A protein surface where polar loops meet strands bearing hydrophobic side chains poses a double problem: a binder has to cover the greasy groups while making up for the hydrogen bonds that polar groups lose when water is displaced. The target here was such a surface on the alginate biosynthesis protein AlgF of Azotobacter vinelandii, and the binder was a nanobody. Every structure and outcome below was computed, and none was measured.

Target sequence: AGDAALYEAVAPKGSTFVRLYNASNQEVSANVGSINLEDVSPLSSSGFEYLPAGQYSARVGSQNLPVNLSAEHYYTLVTQSGAAPLLVEEPAFKSKQKALLRVQNLSDKPLTLKTADGKTEVVKSVEPKGRGDREINPVKANLALFDGERKVADLKPISLARGEVVCLYVTGTANQLNPVWVKPPVKE

Starting nanobody: EVQLVESGGGLVQPGRSLTLSCAASGFTFSDYLVGWYRQAPGKQRELVAAIIGSNIYYADSVKGRFTISRDNAKNSIYLQMNSLRPEDTALYYCAANKNTGKPDYWGQGTQVTVSS

Modelled complex:
Amino acid sequence: AGDAALYEAVAPKGSTFVRLYNASNQEVSANVGSINLEDVSPLSSSGFEYLPAGQYSARVGSQNLPVNLSAEHYYTLVTQSGAAPLLVEEPAFKSKQKALLRVQNLSDKPLTLKTADGKTEVVKSVEPKGRGDREINPVKANLALFDGERKVADLKPISLARGEVVCLYVTGTANQLNPVWVKPPVKE
Amino acid sequence: EVQLVESGGGLVQPGRSLTLSCAASGFTFSDYLVGWYRQAPGKQRELVAAIIGSNIYYADSVKGRFTISRDNAKNSIYLQMNSLRPEDTALYYCAANKNTGKPDYWGQGTQVTVSS
């Protein structure tokens, strides 16, 4: 019965898109205007929800974060233990033939994404609190994070399909990096 | 049928050690984000340790005292708990998910009680 019983949601023109990434160790909920992003487990993401563009006071757990959400833009609220919540923007990706590999570096170290053998730079060095993007052909990849020439994480293998954005969220500190792959729900 | 079965809990004195085990059946354990959660009475469930590729997450409250490990051949994960404190008293759960919000599978839990 898969797709026969359901249609994927289609956002009205002019909508903004928000999800929650939870890098804390407890379940967290968030509210932004009319949407609720409920019961998001540690080290995982909600799906994107849509709402009218505009200014909001986002509630993330017990904290509030003023946000200005632009139409047709994608945003991720991020929560970490012991830190204020953040809003990061994830520019839309509209290719139907390529995939996008994105690194959101929320750690305290500059990090480079390379092939697992270290021979090929895939996403060049991303500064702390920065984002790095690489358009690539659809591929299955074994990748790793590097601090300079030092490998600091071997990552789970990933598959990137046409039109797909796959994001690596890197939280934590140099002593304990928490790199987690996040894919949006399948909408195609 | 999928099962996660925890064992190894019990009553111990502060400063002692315990090892928890979680055996999985009915699915490929290595394809999941796997970890240990705990819930003390009246508190929200919290992630204690998880395996993320080659990296390991520990909650701040347990760093340096707890060690998570995985044995893929036995489809099992373990939690070595050293230097136990009364605040470690909780029901400990093994869980697995594909990073989709909520864990796909939970064990029934094993009680750890640290009596001072």
């Amino acid at each position: 019965a898969g797709d026969a019983a359901l249609y994927e949601a289609v956002a009205p023109k002019g909508s903004t898109f928000v999800r929650l990434y939870n890098a804390s160790n407890q379940e967290v909920s968030a509210n932004v205007g009319s949407i609720n992003l409920e019961d998001v487990s540690p080290l995982s993401s909600s799906g994107f929800e849509y709402l009218p563009a505009g200014q909001y006071s986002a509630r993330v757990g017990s904290q509030n974060l003023p946000v200005n959400l632009s139409a047709e833009h994608y945003y991720t609220l991020v929560t970490q233990s012991g830190a204020a919540p953040l809003l990061v923007e994830e520019p839309a990706f509209k290719s139907k033939q390529k995939a996008l590999l994105r690194v959101q570096n929320l750690s305290d170290k500059p990090l480079t994404l390379k092939t697992a053998d270290g021979k090929t730079e895939v996403v060049k060095s991303v500064e702390p609190k920065g984002r790095g993007d690489r358009e690539i052909n659809p591929v299955k990849a074994n990748l790793a994070l590097f601090d300079g020439e030092r490998k600091v994480a071997d990552l789970k293998p990933i598959s990137l399909a046409r039109g797909e954005v796959v994001c690596l969220y890197v939280t934590g500190t140099a002593n304990q990096l928490n790199p987690v792959w996040v894919k949006p729900p399948v909408k195609e | 049928e999928v099962q996660l079965v925890e064992s190894g809990g019990g009553l111990v004195q502060p400063g002692r050690s315990l090892t928890l085990s979680c055996a999985a059946s009915g699915f490929t354990f290595s394809d999941y984000l796997v970890g240990w959660y705990r819930q003390a009475p009246g508190k929200q469930r919290e992630l204690v340790a998880a395996i993320i590729g080659s990296n390991i997450y520990y909650a701040d409250s347990v760093k340096g005292r707890f060690t998570i490990s995985r044995d893929n051949a036995k489809n099992s994960i373990y939690l070595q708990m050293n230097s136990l404190r009364p605040e470690d008293t909780a029901l400990y759960y093994c869980a697995a998910n594909k990073n989709t919000g909520k864990p796909d599978y939970w064990g029934q839990g094993t009680q750890v009680t640290v009596s001072s």

Numbering runs sequentially along each chain, without an antibody scheme. In the starting model, the nanobody's framework lay against the target's Asn25 to Glu27, Pro42 and Leu43. Its CDR2 loop reached toward the target's Asp154 and Asn178, and CDR3 toward Asp39 and Ser44. Each design was made from the best so far, called the template. Replaced residues always belong to the binder, and their contact partners to the target.

## Design 1

Ser54 to Asp was paired with Tyr57 to Asn. The serine had hydrogen-bonded to the target's Asp154 backbone, and the tyrosine had rested on Asn25, Leu43 and Asn178. The modelled interaction got much weaker. The binder found no reliable placement, leaving the cause unresolved.

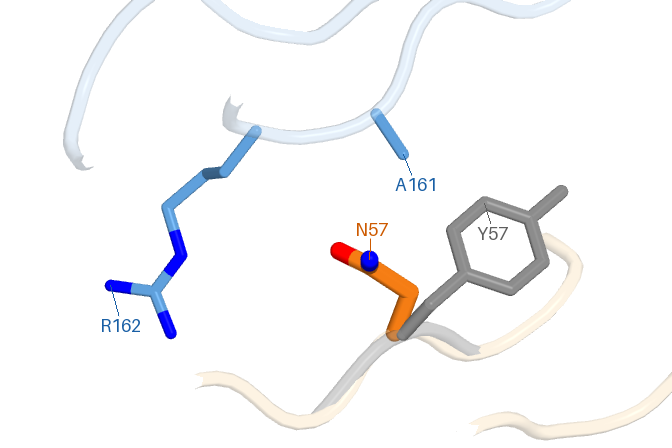
Tyr57 to Asn near the target's Ala161 and Arg162, with the old binder overlaid on the new pose (old side chain gray, new orange, target residues blue). The close-ups each come from a single predicted structure, whose polar contacts are dashed; the text goes by what most predictions agree on, which may be fewer bonds.

## Design 2

Tyr57 to Asp changed the same ring, and Gly101 to Asn a residue whose backbone bonded to the target's Ser44. This design was predicted to bind far more weakly, with no trustworthy pose. Putting a charge beside the target's Leu43 may have been costly, as may losing glycine's flexibility.

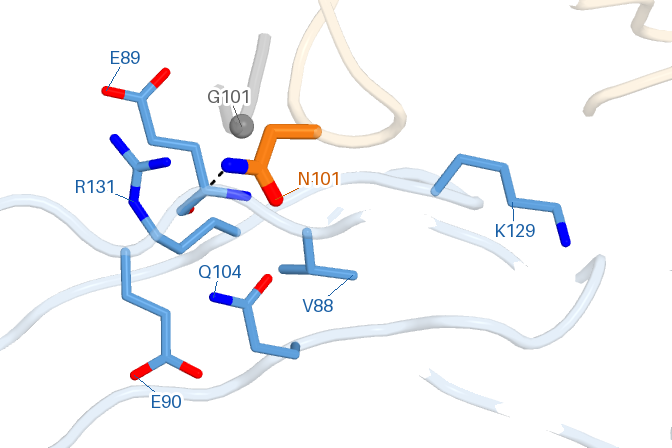
Gly101 to Asn near the target's Glu89, Glu90 and Arg131, with the old binder overlaid on the new pose.

## Design 3

The replacements were Asp31 to Gln, Ile52 to Asn and Asn99 to Gln. Asp31 had grazed the target's Lys156, Ile52 had covered Leu43 and Asn178, and Asn99 had no lasting partner. Predicted binding hardly changed. Asn52 hydrogen-bonded to Lys156 and Gln99 met Ser44, but the binder's Ser54 lost Asp154, so gains may have offset losses.

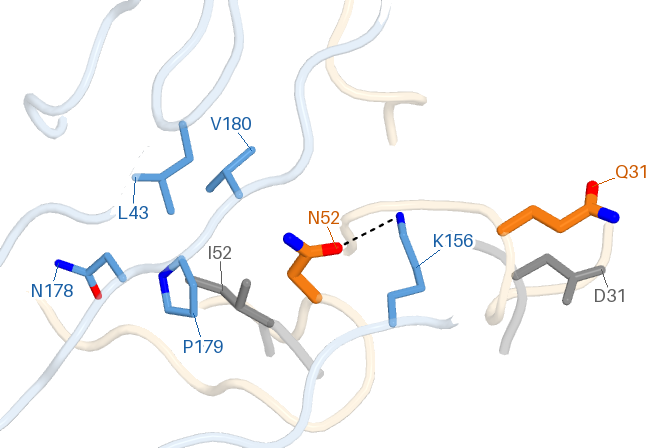
Ile52 to Asn and Asp31 to Gln, with the target's Leu43, Lys156 and Asn178.

## Design 4

Ile56 to Thr altered a residue that brushed the target's Gln176 and Asn178, and Asn99 to Gly one with no steady contact. The design was predicted to bind more tightly and became the template. Contacts were essentially unchanged and did not explain the gain.

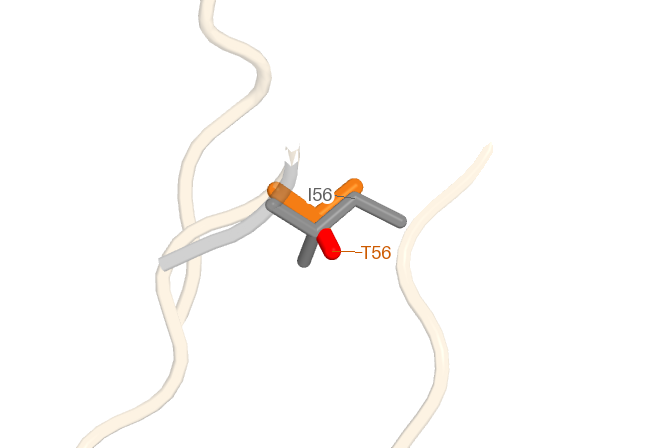
Ile56 to Thr, with no target residue close enough to draw.

## Design 5

Ser54 to Tyr, Asn55 to Phe and Gly101 to Ser came together. The old residues had hydrogen-bonded to the target's Asp154, Leu177 and Ser44, respectively. Predicted binding weakened sharply. Both rings found surfaces to lie on and Ser101 bonded to Ser41, but the hydrogen bonds at 54 and 55 disappeared. The rings may have been too bulky for this turn.

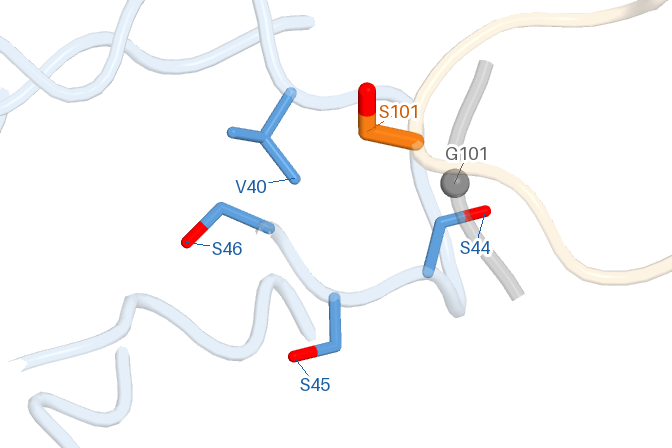
Gly101 to Ser beside the target's Val40, Ser44, Ser45 and Ser46.

## Design 6

Ser54 to Gly removed a side chain against the target's Asp154, while Lys98 to Arg changed one that skimmed Lys156. The modelled interaction held level. Gly54 kept the backbone bond to Asp154 and Arg98 found no stable partner, suggesting that the serine hydroxyl was dispensable.

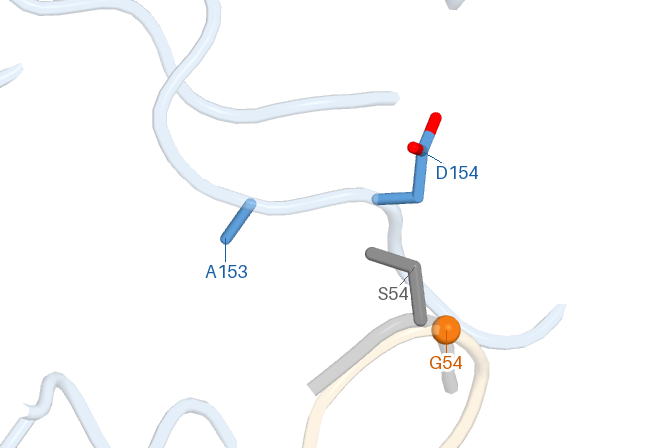
Ser54 to Gly beside the target's Ala153 and Asp154.

## Design 7

Asn55 to Met was combined with Lys102 to Asn. Asn55 had touched the target's Ala153 and bonded to the Leu177 backbone, while Lys102 had just reached Asp39 and Ser41. Much weaker binding was predicted, and no dependable pose emerged. Methionine may have been too long, though either replacement could have been responsible.

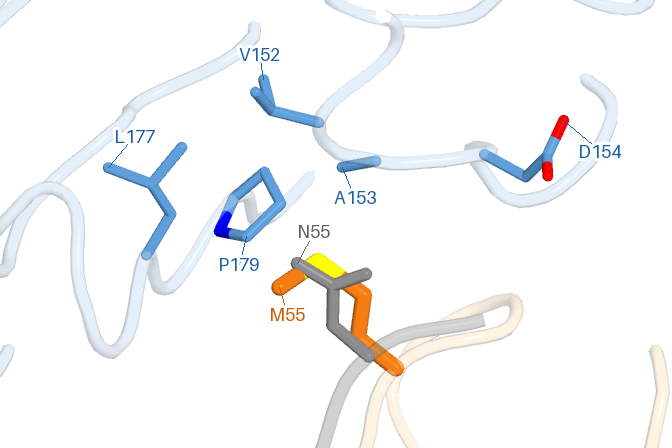
Asn55 to Met near the target's Ala153, Leu177 and Pro179.

## Design 8

Ser54 to Gly, opposite the target's Asp154, was now joined by Thr100 to Ser, where the threonine had leaned on Val182. The modelled interaction probably got weaker. Gly54 kept its backbone bond, and Ser100 touched Lys183 instead. Losing the threonine methyl may have cost some packing.

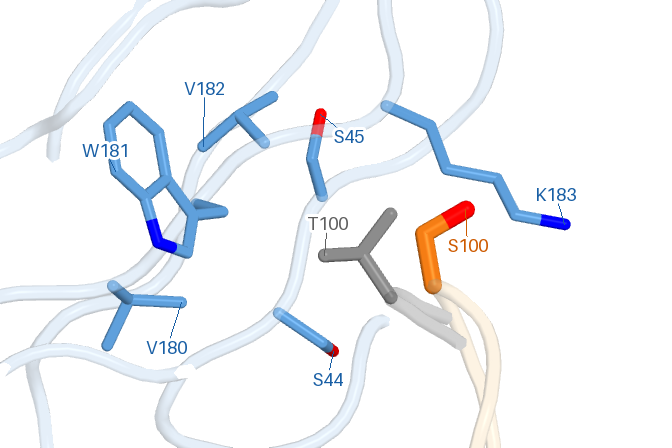
Thr100 to Ser near the target's Ser44, Val182 and Lys183.

## Design 9

This design carried Asn55 to Trp, Tyr57 to Val and Lys102 to Asn. Asn55 had engaged the target's Ala153 and Leu177, Tyr57 had covered Asn25 and Leu43, and Lys102 had grazed Asp39 and Ser41. It was predicted to bind far more weakly. Without a credible pose, crowding by tryptophan remained only one possible cause.

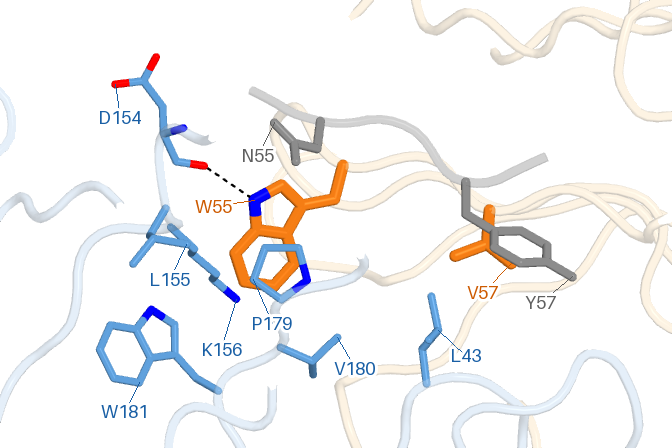
Asn55 to Trp and Tyr57 to Val, with the target's Leu43, Asp154 and Pro179.

## Design 10

Tyr57 to Phe took the hydroxyl from the ring on the target's Asn25 and Leu43, and Gly99 to Asn changed a position without steady contacts. Predicted affinity stayed about the same. Phe57 kept both partners, implying that the ring mattered more than its hydroxyl.

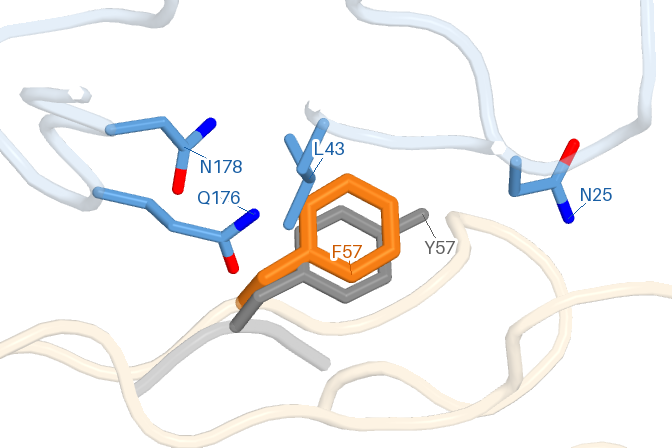
Tyr57 to Phe beside the target's Asn25, Leu43 and Asn178.

## Design 11

Ile52 to Asn accompanied Ser54 to Lys. Ile52 had sat against the target's Leu43, Asn178 and Pro179, and Ser54 had bonded to Asp154. The modelled interaction was little changed. Lys54 touched Asp154 without hydrogen bonding, while Asn52 again bonded to Lys156, perhaps in compensation.

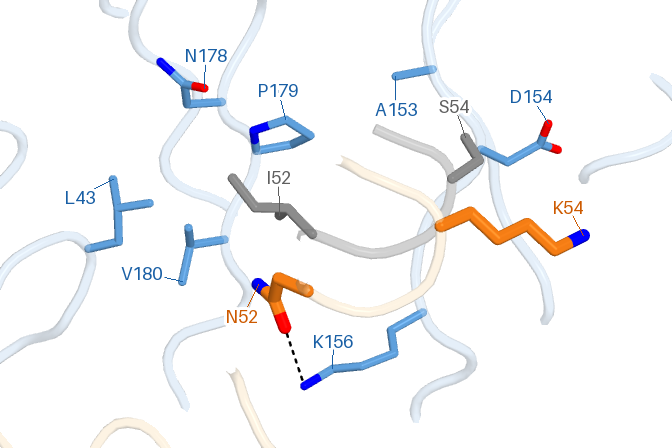
Ile52 to Asn and Ser54 to Lys, with the target's Leu43, Asp154 and Lys156.

## Design 12

Ser54 to Asn and Thr100 to Asp changed the residues against the target's Asp154 and Val182. The design was predicted to bind about as tightly as the template. Both new residues made only glancing contacts. The binder's Asn55 switched its hydrogen bond from Leu177 to Asp154, which may have kept the turn anchored.

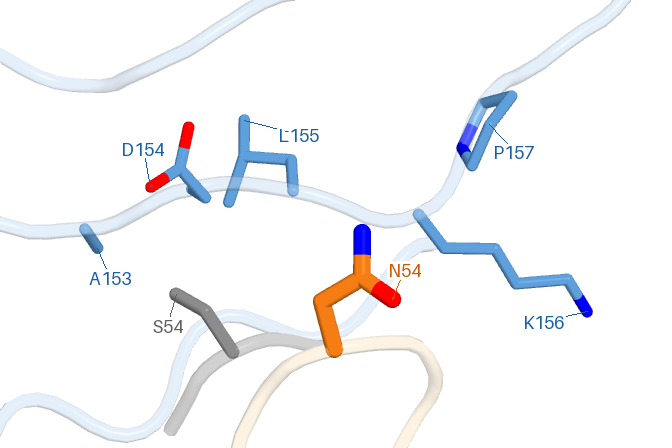
Ser54 to Asn along the target's Ala153 to Pro157.

## Design 13

Tyr57 to Gln was made with Tyr58 to Leu. The first ring had rested on the target's Asn25 and Leu43, and the second residue's backbone had bonded to Gln176. The modelled interaction became far weaker. Leu58 kept that bond, while Gln57 left the ring's partners to bond with Leu177 and Asn178. Those bonds apparently could not substitute for nonpolar packing, although position 58 may have contributed.

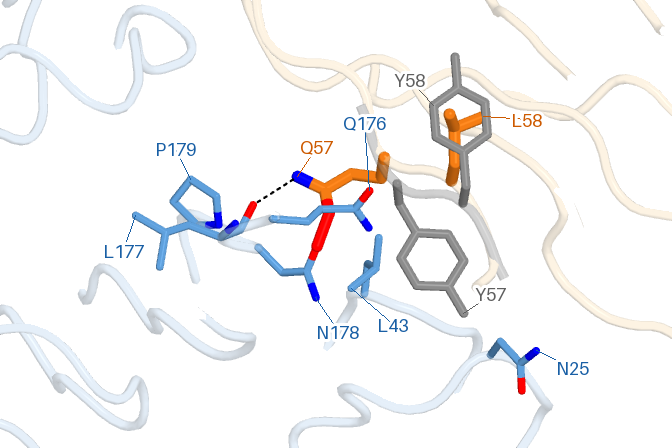
Tyr57 to Gln and Tyr58 to Leu, with the target's Leu43, Gln176, Leu177 and Asn178.

## Design 14

Leu33 to Ile was paired with Asn55 to Val. Leu33 had scarcely reached the target's Leu43, and Asn55 had contacted Ala153 and the Leu177 backbone. Tighter binding was predicted, and this became the template. Ile33 settled against Leu43 and Val180, and Val55 against Ala153 and Pro179. Compact, branched side chains plausibly suited these nonpolar patches, though their effects were not separated.

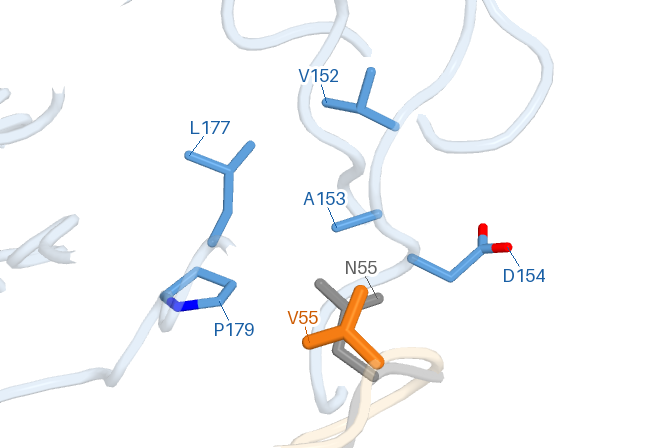
Asn55 to Val beside the target's Ala153, Leu177 and Pro179.

## Design 15

The replacements were Ser54 to Gly, Thr100 to His and Pro103 to Val. Ser54 had bonded to the target's Asp154, Thr100 had now only brushed Ser44, Ser45 and Lys183, and Pro103 had rested on Ser41. The modelled interaction got stronger, and all three were carried forward. Gly54 kept its backbone bond, His100 lay on Pro185, and the Val103 backbone bonded to Ser41. Unlike proline, valine has a backbone NH to donate, which may have helped alongside the histidine's packing.

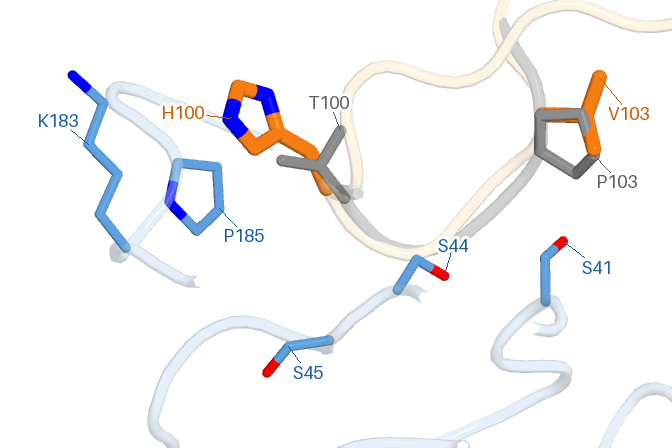
Thr100 to His and Pro103 to Val, with the target's Ser41, Ser45 and Pro185.

## Design 16

Val55 to Tyr, Tyr57 to Asn and Gly101 to Gln were combined. Val55 had touched the target's Ala153 and Pro179, Tyr57 had met Asn25, and Gly101 had paired backbones with Ser41 and Ser45. Predicted binding fell steeply. All three new residues formed hydrogen bonds, but the binder's Ile33 lost Leu43 and Val180. The added polar contacts may not have repaid the cost of shedding water.

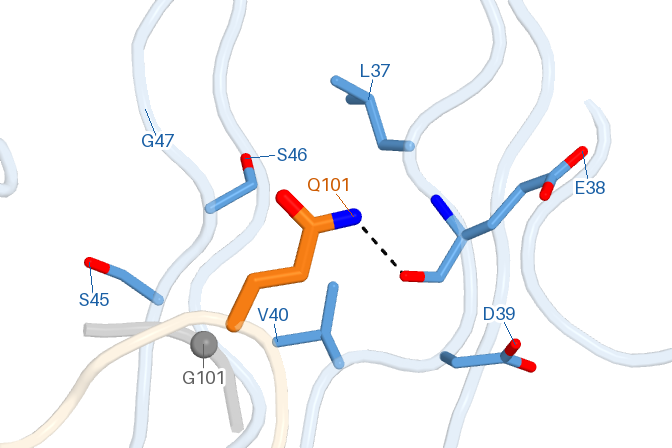
Gly101 to Gln among the target's Glu38, Val40, Ser45 and Ser46.

## Design 17

Tyr57 to Leu and His100 to Phe replaced the rings on the target's Asn25 and Pro185. There was no appreciable change in predicted binding. Leu57 met Leu43, Gln176 and Asn178, while Phe100 spread over Ser46, Gly47 and Pro185. Position 57 therefore seemed to accept a sizeable hydrophobic group even without a ring.

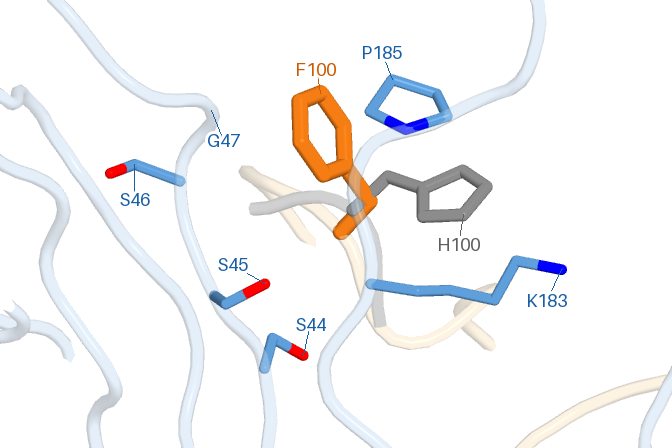
His100 to Phe beside the target's Ser46, Gly47 and Pro185.

## Design 18

Ile52 to Asp came with Val55 to Asn. Ile52 had covered the target's Leu43, Asn178 and Val180, and Val55 had touched Ala153 and Pro179. The modelled interaction stayed about as strong. Asp52 formed a salt bridge with Lys156 and Asn55 bonded to the Asp154 backbone, possibly balancing the lost packing.

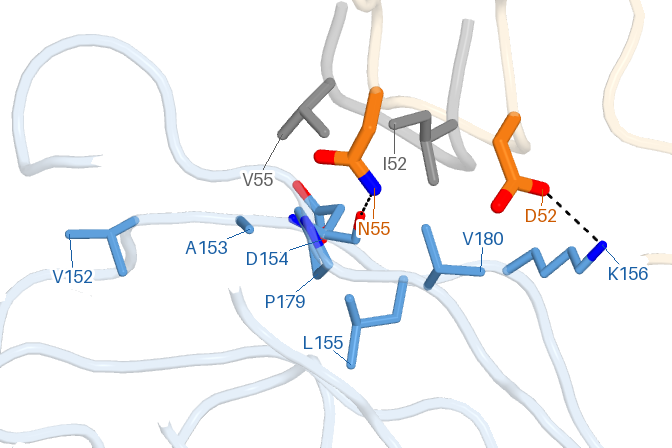
Val55 to Asn and Ile52 to Asp, with the target's Ala153, Asp154 and Lys156.

## The final template

Design 15 was the best overall and was predicted to bind far more tightly than the starting nanobody. It carried Leu33 to Ile, Ser54 to Gly, Asn55 to Val, Ile56 to Thr, Asn99 to Gly, Thr100 to His and Pro103 to Val.

Final sequence: EVQLVESGGGLVQPGRSLTLSCAASGFTFSDYIVGWYRQAPGKQRELVAAIIGGVTYYADSVKGRFTISRDNAKNSIYLQMNSLRPEDTALYYCAANKGHGKVDYWGQGTQVTVSS

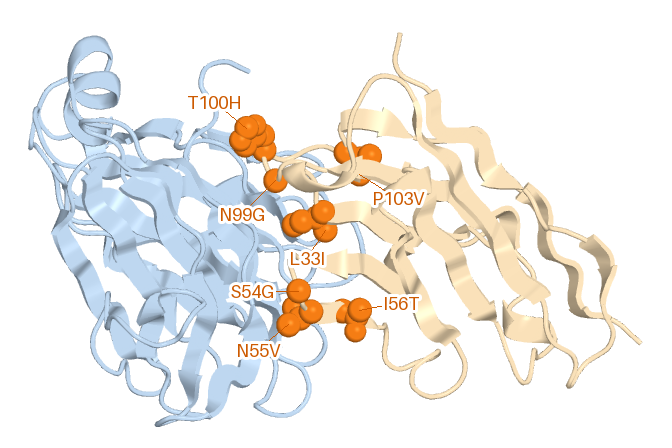
The final complex, with the target pale blue, the binder pale orange and side chains that differ from the start as orange spheres.

The predictions favored a binder that combined compact hydrophobic packing with backbone hydrogen bonds. Its Ile33 and Ile52 covered the target's Leu43 and Val180, and its Val55 covered Ala153 and Pro179. Position 52 also tolerated Asn or Asp reaching the target's Lys156, and glycine sufficed at 54 for the backbone bond to Asp154. Position 57 did best with Tyr, Phe or Leu.

In the binder's CDR3, Gly99, Gly101 and Val103 bonded through their backbones to the target's Ser41 and Ser45, Lys102 bonded to the Glu38 and Asp39 backbone, and a His or Phe ring at 100 lay on Pro185. Framework residues Tyr37, Gln44, Glu46 and Leu47, never varied, held the patch around the target's Asn25 and Pro42.

The predictions disfavored designs with bulky residues at binder position 55, smaller or strongly polar ones at 57 (Val, Asn, Asp or Gln), a side chain at 101, or Asn at 102. Each of these came with other replacements, so they are recurring patterns to avoid rather than isolated effects.